A surface that mixes greasy side chains with charged and polar ones poses a double problem for a binder: it must cover the hydrophobic patches closely without stranding polar groups away from both water and a partner. The site considered here, on an HPt domain-containing protein, had that character, with leucine, valine, methionine and isoleucine lying among acidic residues, asparagine and histidine. All structures and binding effects below were computed estimates and would need confirmation by experiment.

Target sequence: MTDKPHLDEEALAELQDVMEDEFEVLIQTYLADSRTRLDSLRQNLEAGDADAFAKTAHSFKGSCINIGAPCLGALCMEAEQAGKAGNLDEAEPIVEAIEVEFSEVTTRLKSFGEST

Starting binder sequence: SGFFRPFRRAFRAIARILRKVKKILELLVDVIIILTLSVDDEEGKEEVEDLFDEAEEEVKDDEDSDEAERLIDEAKDEFEEEFDEYIRDYNNQ

The binder was a 93-residue minibinder. Its second helix lay against target Met19, Leu26, Thr29 and Asn66, its first helix and the preceding loop met the regions around target Val18 and Ile65, and its fourth helix reached target His58. Every change was made in the binder, and each variant was compared with the parent sequence, meaning the best design up to that point.

For p.Ile33Tyr/p.Gln93Asp, predicted binding went down. Binder Ile33, in the second helix, had packed against target Leu26 and Thr29, while the terminal Gln93 only grazed the target. The variant could not be placed reliably, so its new contacts were unknown. A large, hydroxyl-bearing ring may have suited the Ile33 site poorly, but the two changes were not separated. The parent sequence was kept.

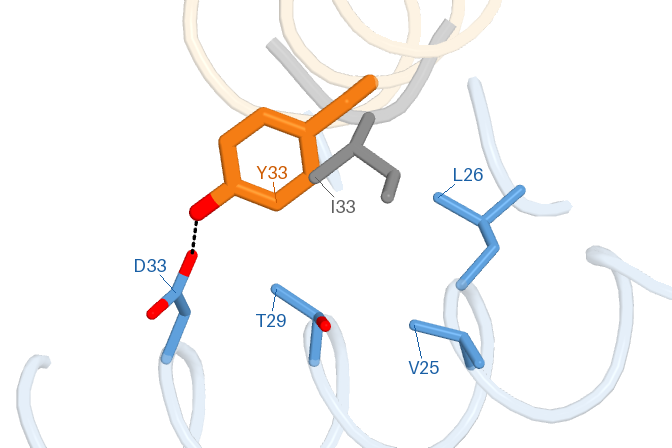
Close-up of p.Ile33Tyr with target Val25, Leu26, Thr29 and Asp33, showing the old side chain in gray, the new one in orange and target residues in blue. These views use one predicted model apiece and draw its polar contacts as dashes; a bond that most other predictions lack is treated as absent in the text.

With the parent sequence as the baseline, p.Phe7Leu/p.Tyr86Phe lowered predicted affinity. Binder Phe7, in the opening loop, had lightly brushed target Asn66, and Tyr86, in the fourth helix, had rested on target His58. One change removed an aromatic ring and the other a hydroxyl. No dependable binding arrangement emerged, and this variant alone could not show which mattered.

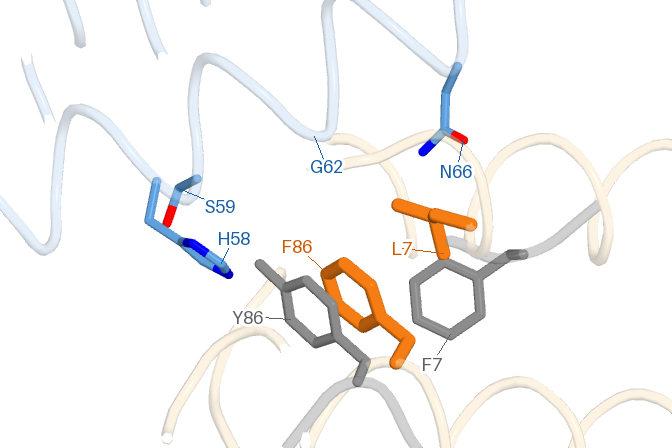
Close-up of p.Phe7Leu/p.Tyr86Phe, superimposed on the parent pose, with target His58, Ser59, Gly62 and Asn66.

The p.Tyr86Phe variant was predicted to bind more strongly than the parent sequence. The ring still packed on target His58 without its hydroxyl. Elsewhere, binder Pro6 met target Gly62, and binder Ser38 gained hydrogen bonds to target Asn66 and the Gly62 backbone, although binder Arg12 lost its salt bridge to target Glu14. A less polar ring may have let the surfaces settle together better. The change was carried forward, and it implicated p.Phe7Leu in the preceding loss.

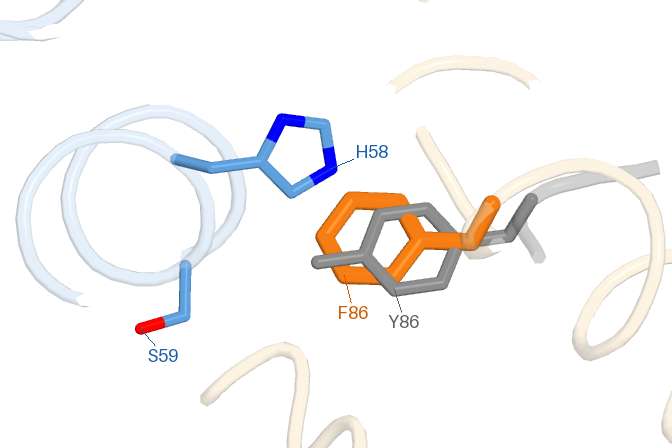
Close-up of p.Tyr86Phe with target His58 and Ser59.

The modelled effect of p.Val29Leu on binding was strongly negative. Binder Val29, in the second helix, had packed against target Met19 and Glu22, and the leucine variant had no trustworthy placement. Both residues are hydrophobic, but valine branches next to the backbone and leucine one carbon farther out, so shape was the likelier problem.

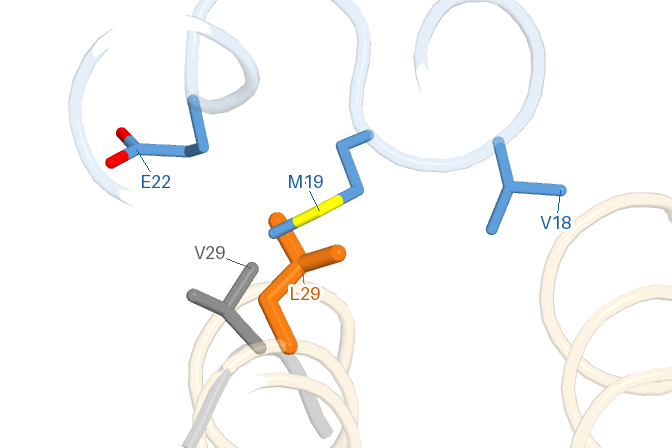
Close-up of p.Val29Leu, superimposed on the parent pose, with target Val18, Met19 and Glu22.

With p.Phe3Tyr/p.Val21Pro/p.Thr36Ile, predicted binding fell sharply. Binder Phe3 had lain against target Lys4, Ile65 and Ala74, whereas Val21, in the loop between the first two helices, had no lasting target contact. Binder Thr36 had packed against target Leu26, Asn66 and Ile67, with a backbone hydrogen bond to Asn66. The resulting complex was too uncertain to distinguish the effects of an added hydroxyl, a stiffened loop and a larger side chain.

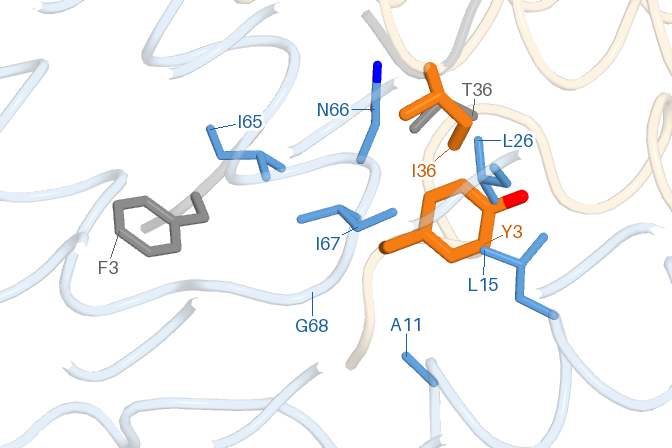
Close-up of p.Phe3Tyr and p.Thr36Ile with target Ala11, Leu15, Leu26, Ile65, Asn66, Ile67 and Gly68.

Relative to the parent sequence, p.Thr36Ile alone greatly lowered predicted affinity. Isoleucine replaces the hydroxyl of threonine with an ethyl group, which might seem well suited to target Leu26 and Ile67, yet no reliable pose was found. This change was enough to account for the preceding loss. The extra bulk may have been hard to accommodate in this particular parent.

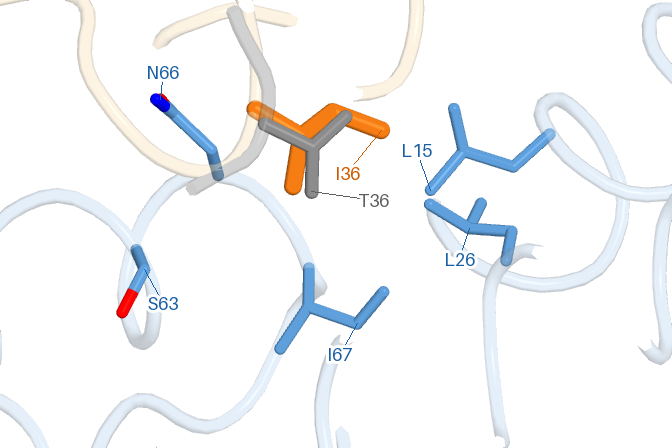
Close-up of p.Thr36Ile with target Leu15, Leu26, Ser63, Asn66 and Ile67.

Binding of the p.Phe3Val/p.Arg5Lys/p.Val39Pro variant was computed to be far weaker than that of the parent sequence. Binder Phe3 and Arg5 had both packed on target Ile65, Arg5 had formed a salt bridge with target Glu14, and Val39 had just reached target Arg37. Valine offers less surface than phenylalanine, lysine lacks the flat guanidinium group of arginine, and proline restricts a loop. Any of these could have contributed, and the variant's position on the target remained unresolved.

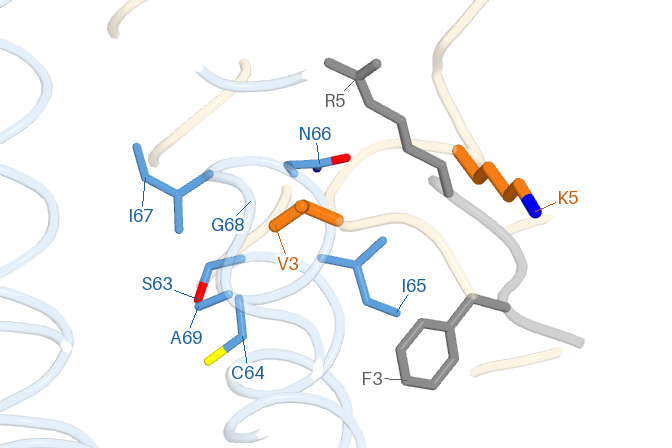
Close-up of p.Phe3Val and p.Arg5Lys, superimposed on the parent pose, with target residues Ser63 through Ala69.

The predicted effect of p.Ile32Phe on binding was markedly negative. Binder Ile32, in the second helix, had packed against target Met19. Methionine often pairs well with aromatic rings, but this variant yielded no credible complex. A broad, rigid ring probably fitted badly in the space that isoleucine had occupied.

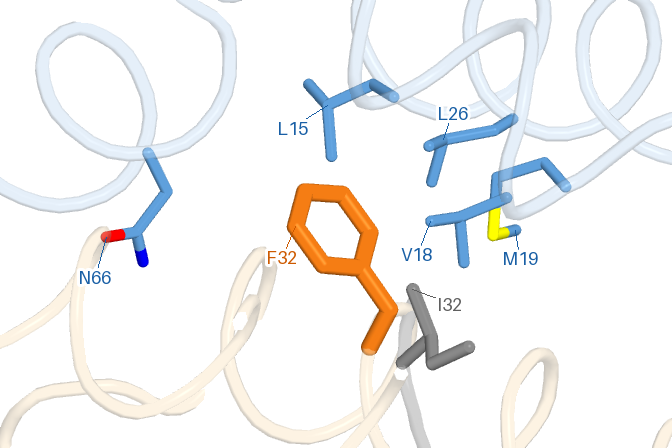
Close-up of p.Ile32Phe with target Leu15, Val18, Met19, Leu26 and Asn66.

For p.Leu37Trp, predicted binding went down steeply. Binder Leu37, at the end of the second helix, had packed on target Tyr30 and Asp33 while its backbone hydrogen-bonded to target Arg37. The tryptophan variant could not be positioned with confidence. Its indole may have been a poor match for a site where side-chain packing and backbone placement had to work together.

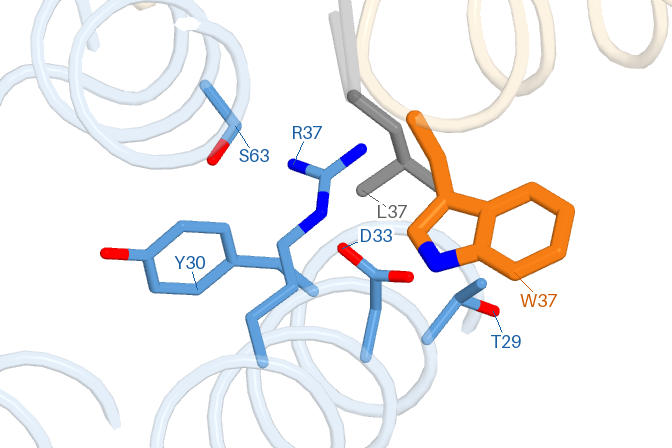
Close-up of p.Leu37Trp, superimposed on the parent pose, with target Thr29, Tyr30, Asp33, Arg37 and Ser63.

Against the parent baseline, p.Ser1Gln/p.Lys60Ser/p.Phe86Tyr reduced predicted affinity. Binder Ser1 had only skimmed target Lys4, and Lys60 had no persistent target contact. The third change restored the hydroxyl to the ring lying on target His58. The new pose was uncertain, and although the loss agreed with the earlier preference for phenylalanine, the other changes could have shared in it.

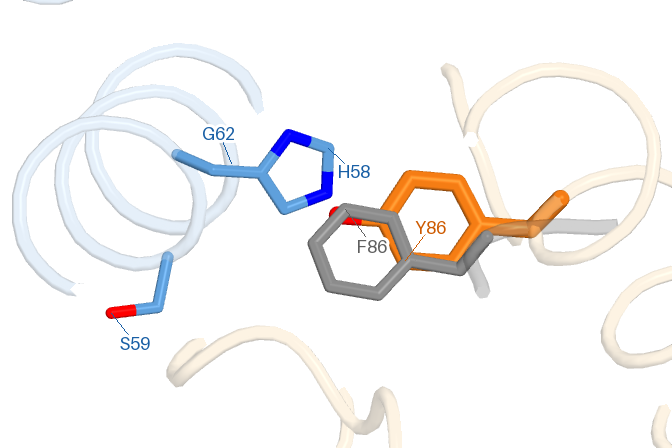
Close-up of p.Phe86Tyr with target His58, Ser59 and Gly62.

The p.Leu37Ile variant had weaker predicted binding than the parent sequence. This change kept the size and hydrophobicity of the side chain against target Tyr30 and Asp33 but moved its branch point, and no well-defined complex resulted. Together with the larger loss for tryptophan, this suggested that the site favored the particular shape of leucine.

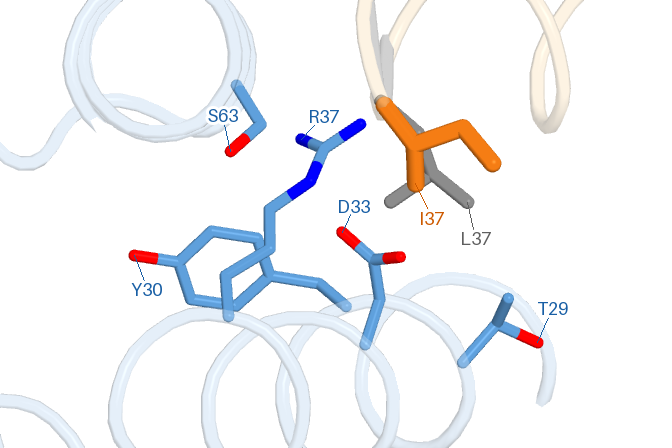
Close-up of p.Leu37Ile, with target Thr29, Tyr30, Asp33, Arg37 and Ser63.

The computed effect of p.Leu35Ile on binding was positive. Binder residue 35, in the second helix, made a backbone hydrogen bond to target Asn66 both before and after, so its own contacts did not explain the gain. The pose shifted, however. Binder Arg5 moved from target Ile65 to Ala11 and Leu15, binder Pro6 moved from target Gly62 to Ile65, and binder Lys22 lost its salt bridge to target Glu20. The new branching may have acted indirectly, by adjusting how the binder sat. This variant became the parent sequence.

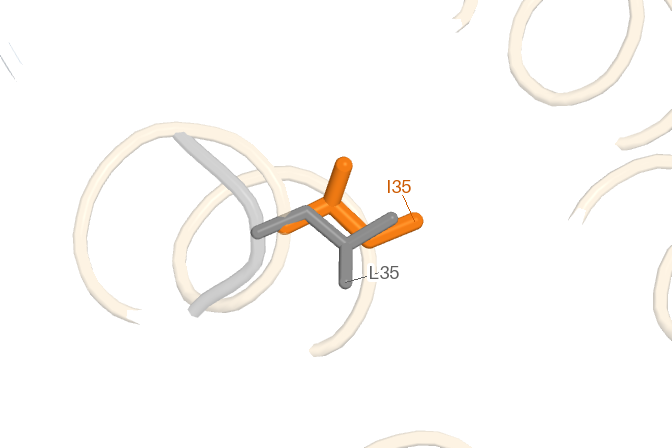
Close-up of p.Leu35Ile, with no target residue near enough to be drawn.

When p.Val29Leu was made in this new parent, predicted binding dropped heavily. Binder Val29 had by then been packing only on target Glu22, yet leucine again left the complex without a reliable pose. The same outcome in two backgrounds strengthened the inference that leucine had an unsuitable shape here.

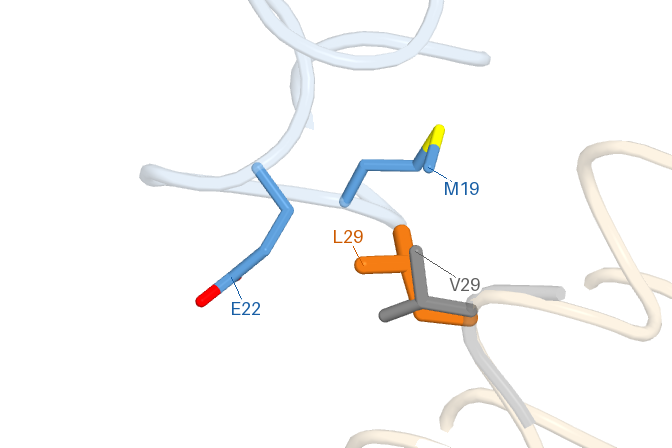
Close-up of p.Val29Leu with target Met19 and Glu22.

Compared with the parent sequence, p.Thr36Ile/p.Ser65Lys/p.Ala68Ile raised predicted affinity. Binder Ile36 kept the packing and backbone hydrogen bond of threonine and also reached target Leu15. Binder positions 65 and 68, in the fourth helix, had no sustained target contact before or after. Binder Phe86 gained packing on target Asn66, binder Leu37 packed on target Asp33, and binder Asn91 replaced Tyr90 against target His58.

All three changes were carried forward, and none could be credited alone. Since p.Thr36Ile had earlier caused a large predicted loss, its effect evidently depended on context. The shifted pose or the accompanying changes may have made room for it.

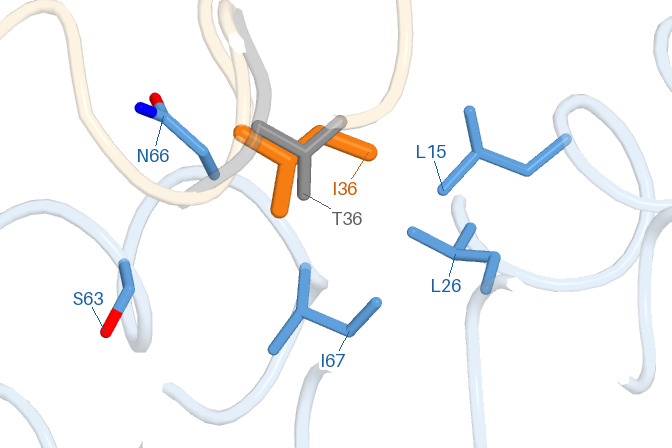
Close-up of p.Thr36Ile with target Leu15, Leu26, Ser63, Asn66 and Ile67.

The p.Ile36Val/p.Asn91Leu variant was expected to bind more tightly than the parent sequence. Binder Val36 gave up target Leu15 but retained Leu26, Asn66, Ile67 and the backbone hydrogen bond. In the fourth helix, Leu91 lost the hydrogen bond that asparagine had made to target His58, kept packing on that ring and gained a backbone hydrogen bond to target Lys61. Valine offered the compact shape of threonine without its polarity, and leucine offered the histidine a nonpolar face. Either could have helped, and both were adopted.

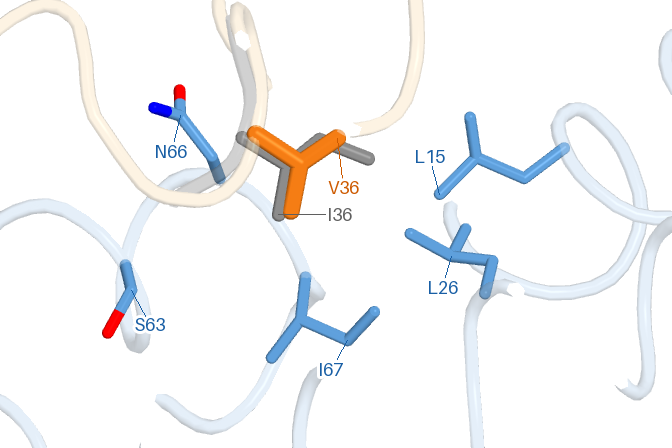
Close-up of p.Ile36Val with target Leu15, Leu26, Ser63, Asn66 and Ile67.

The predicted effect of p.Arg5Phe/p.Asp40Gly/p.Leu91Phe on binding was negative. Binder Phe5 still packed near target Ala11 and Leu15 and touched Glu14, but it lost the Asn66 contact and could form no salt bridge. Binder Gly40 lacked the carboxylate that had hydrogen-bonded to target Ser59. Binder Phe91 stayed on target His58 without the bond to Lys61, and binder Phe86 left target Gly62. Each change removed a polar interaction, which plausibly added up to the loss.

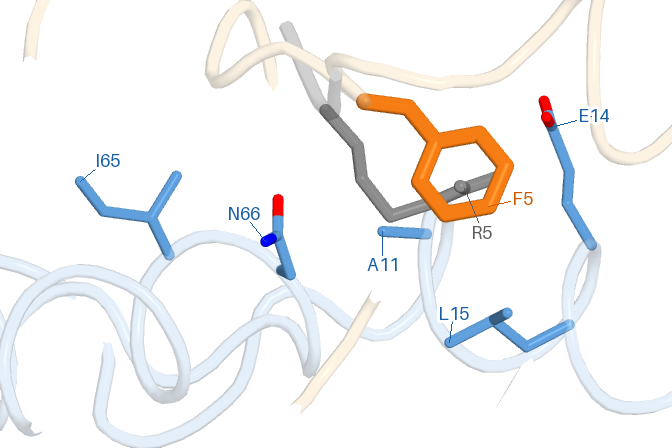
Close-up of p.Arg5Phe with target Ala11, Glu14, Leu15, Ile65 and Asn66.

For p.Val36His, modelled binding went down substantially. Binder Val36 had nestled among target Leu26, Asn66 and Ile67, and the histidine variant gave no dependable placement. Threonine, isoleucine and valine all branch next to the backbone, whereas a flat, polar imidazole probably matched neither the shape nor the largely greasy lining of this pocket.

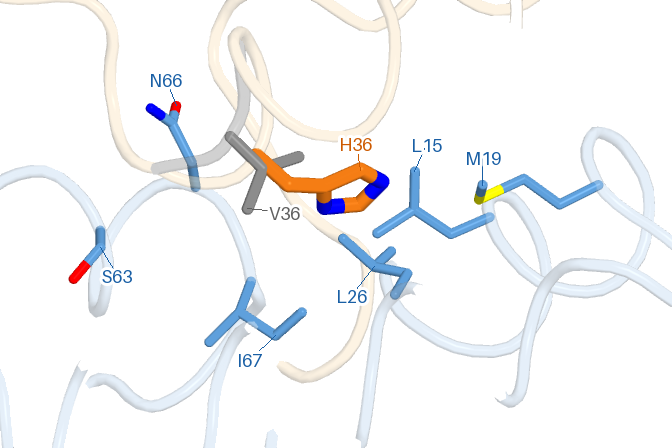
Close-up of p.Val36His, superimposed on the parent pose, with target Leu15, Met19, Leu26, Ser63, Asn66 and Ile67.

With the parent sequence as the reference, p.Val29Ile/p.Val36Ile/p.Phe86Tyr kept predicted affinity near baseline. Binder Ile29 added target Met19 to its Glu22 contact, and Ile36 regained target Leu15. Binder Tyr86 exchanged packing on target Gly62 for hydrogen bonds to its backbone and to Asn66, while binder Ile33 lost target Thr29. The added contacts brought no net benefit, so the parent was retained. Gains and losses may have cancelled, but isoleucine, which branches like valine, seemed better tolerated than leucine at position 29.

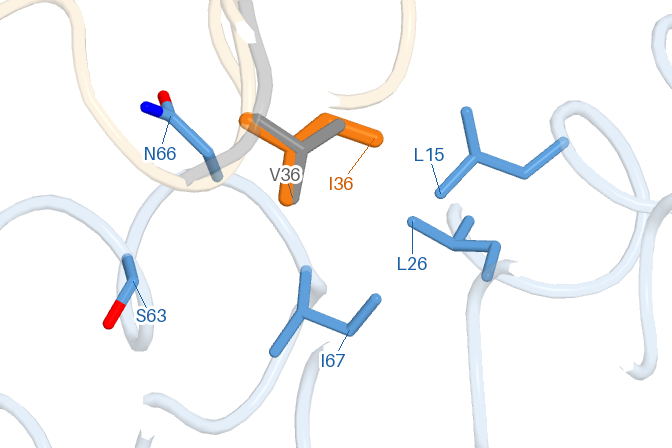
Close-up of p.Val36Ile with target Leu15, Leu26, Ser63, Asn66 and Ile67.

Predicted binding of the p.Arg8Tyr/p.Arg12Asn/p.Leu18Arg variant was much weaker than that of the parent sequence. All three changes lay in the binder's first helix. Tyr8 replaced a salt bridge to target Glu14 with simple packing, Asn12 grazed target Val18 instead of Glu14, and Arg18 hydrogen-bonded to the backbone of target Val18 and Met19. Binder Ala15 left target Val18 and binder Tyr90 left target Ile65, despite new packing by binder Phe86 and Leu91. Removing positive charge near Glu14 and placing it beside a hydrophobic patch were both plausible, unseparated causes.

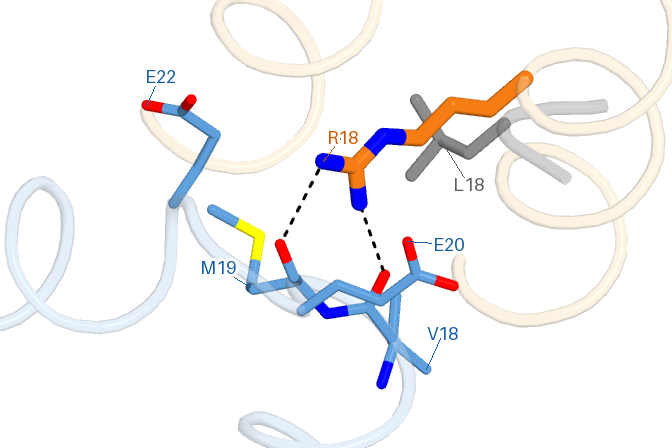
Close-up of p.Leu18Arg with target Val18, Met19, Glu20 and Glu22.

The best design overall was therefore p.Leu35Ile/p.Thr36Val/p.Ser65Lys/p.Ala68Ile/p.Tyr86Phe/p.Asn91Leu. It was predicted to bind far better than the starting design, with a confidently modelled interface.

Final binder sequence: SGFFRPFRRAFRAIARILRKVKKILELLVDVIIIIVLSVDDEEGKEEVEDLFDEAEEEVKDDEDKDEIERLIDEAKDEFEEEFDEFIRDYLNQ

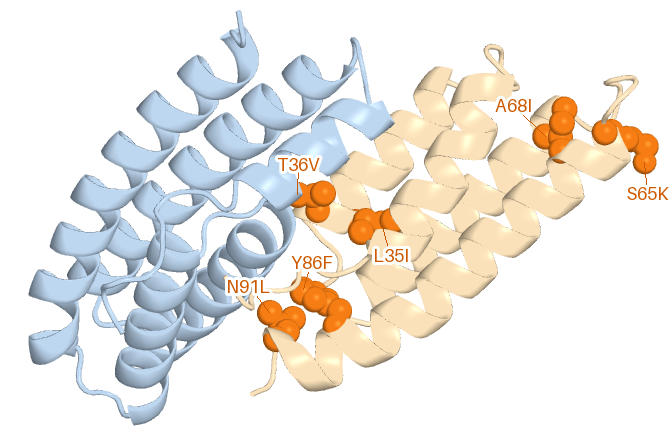
The whole final complex, with the target in pale blue, the binder in pale orange and side chains that differ from the start as orange spheres.

For this target, the predictions favored closely fitted aliphatic side chains along the binder's second helix: Val29 against target Glu22, Ile32 against Met19, Ile33 against Leu26 and Thr29, and Leu37 against Thr29, Tyr30 and Asp33. Binder position 36 suited a compact, branched, nonpolar residue beside target Leu26, Asn66 and Ile67, with isoleucine acceptable only in some backgrounds. Binder Ile35 was preferred to leucine, and the backbone at both 35 and 36 bonded to target Asn66.

Around this core, the favored design placed binder Phe7 and Phe86 against target Asn66, Phe11 against Leu15, Tyr90 against Ile65 and Leu91 against His58. It also kept binder Arg5 and Arg8 paired with target Glu14, and binder Asp40 with target Ser59, although support for these polar partners came from combined changes. The predictions argued against bulky rings at binder positions 32, 36 and 37, and probably 33, against leucine at 29 or isoleucine at 37, and against trading polar partners for hydrophobic surface alone.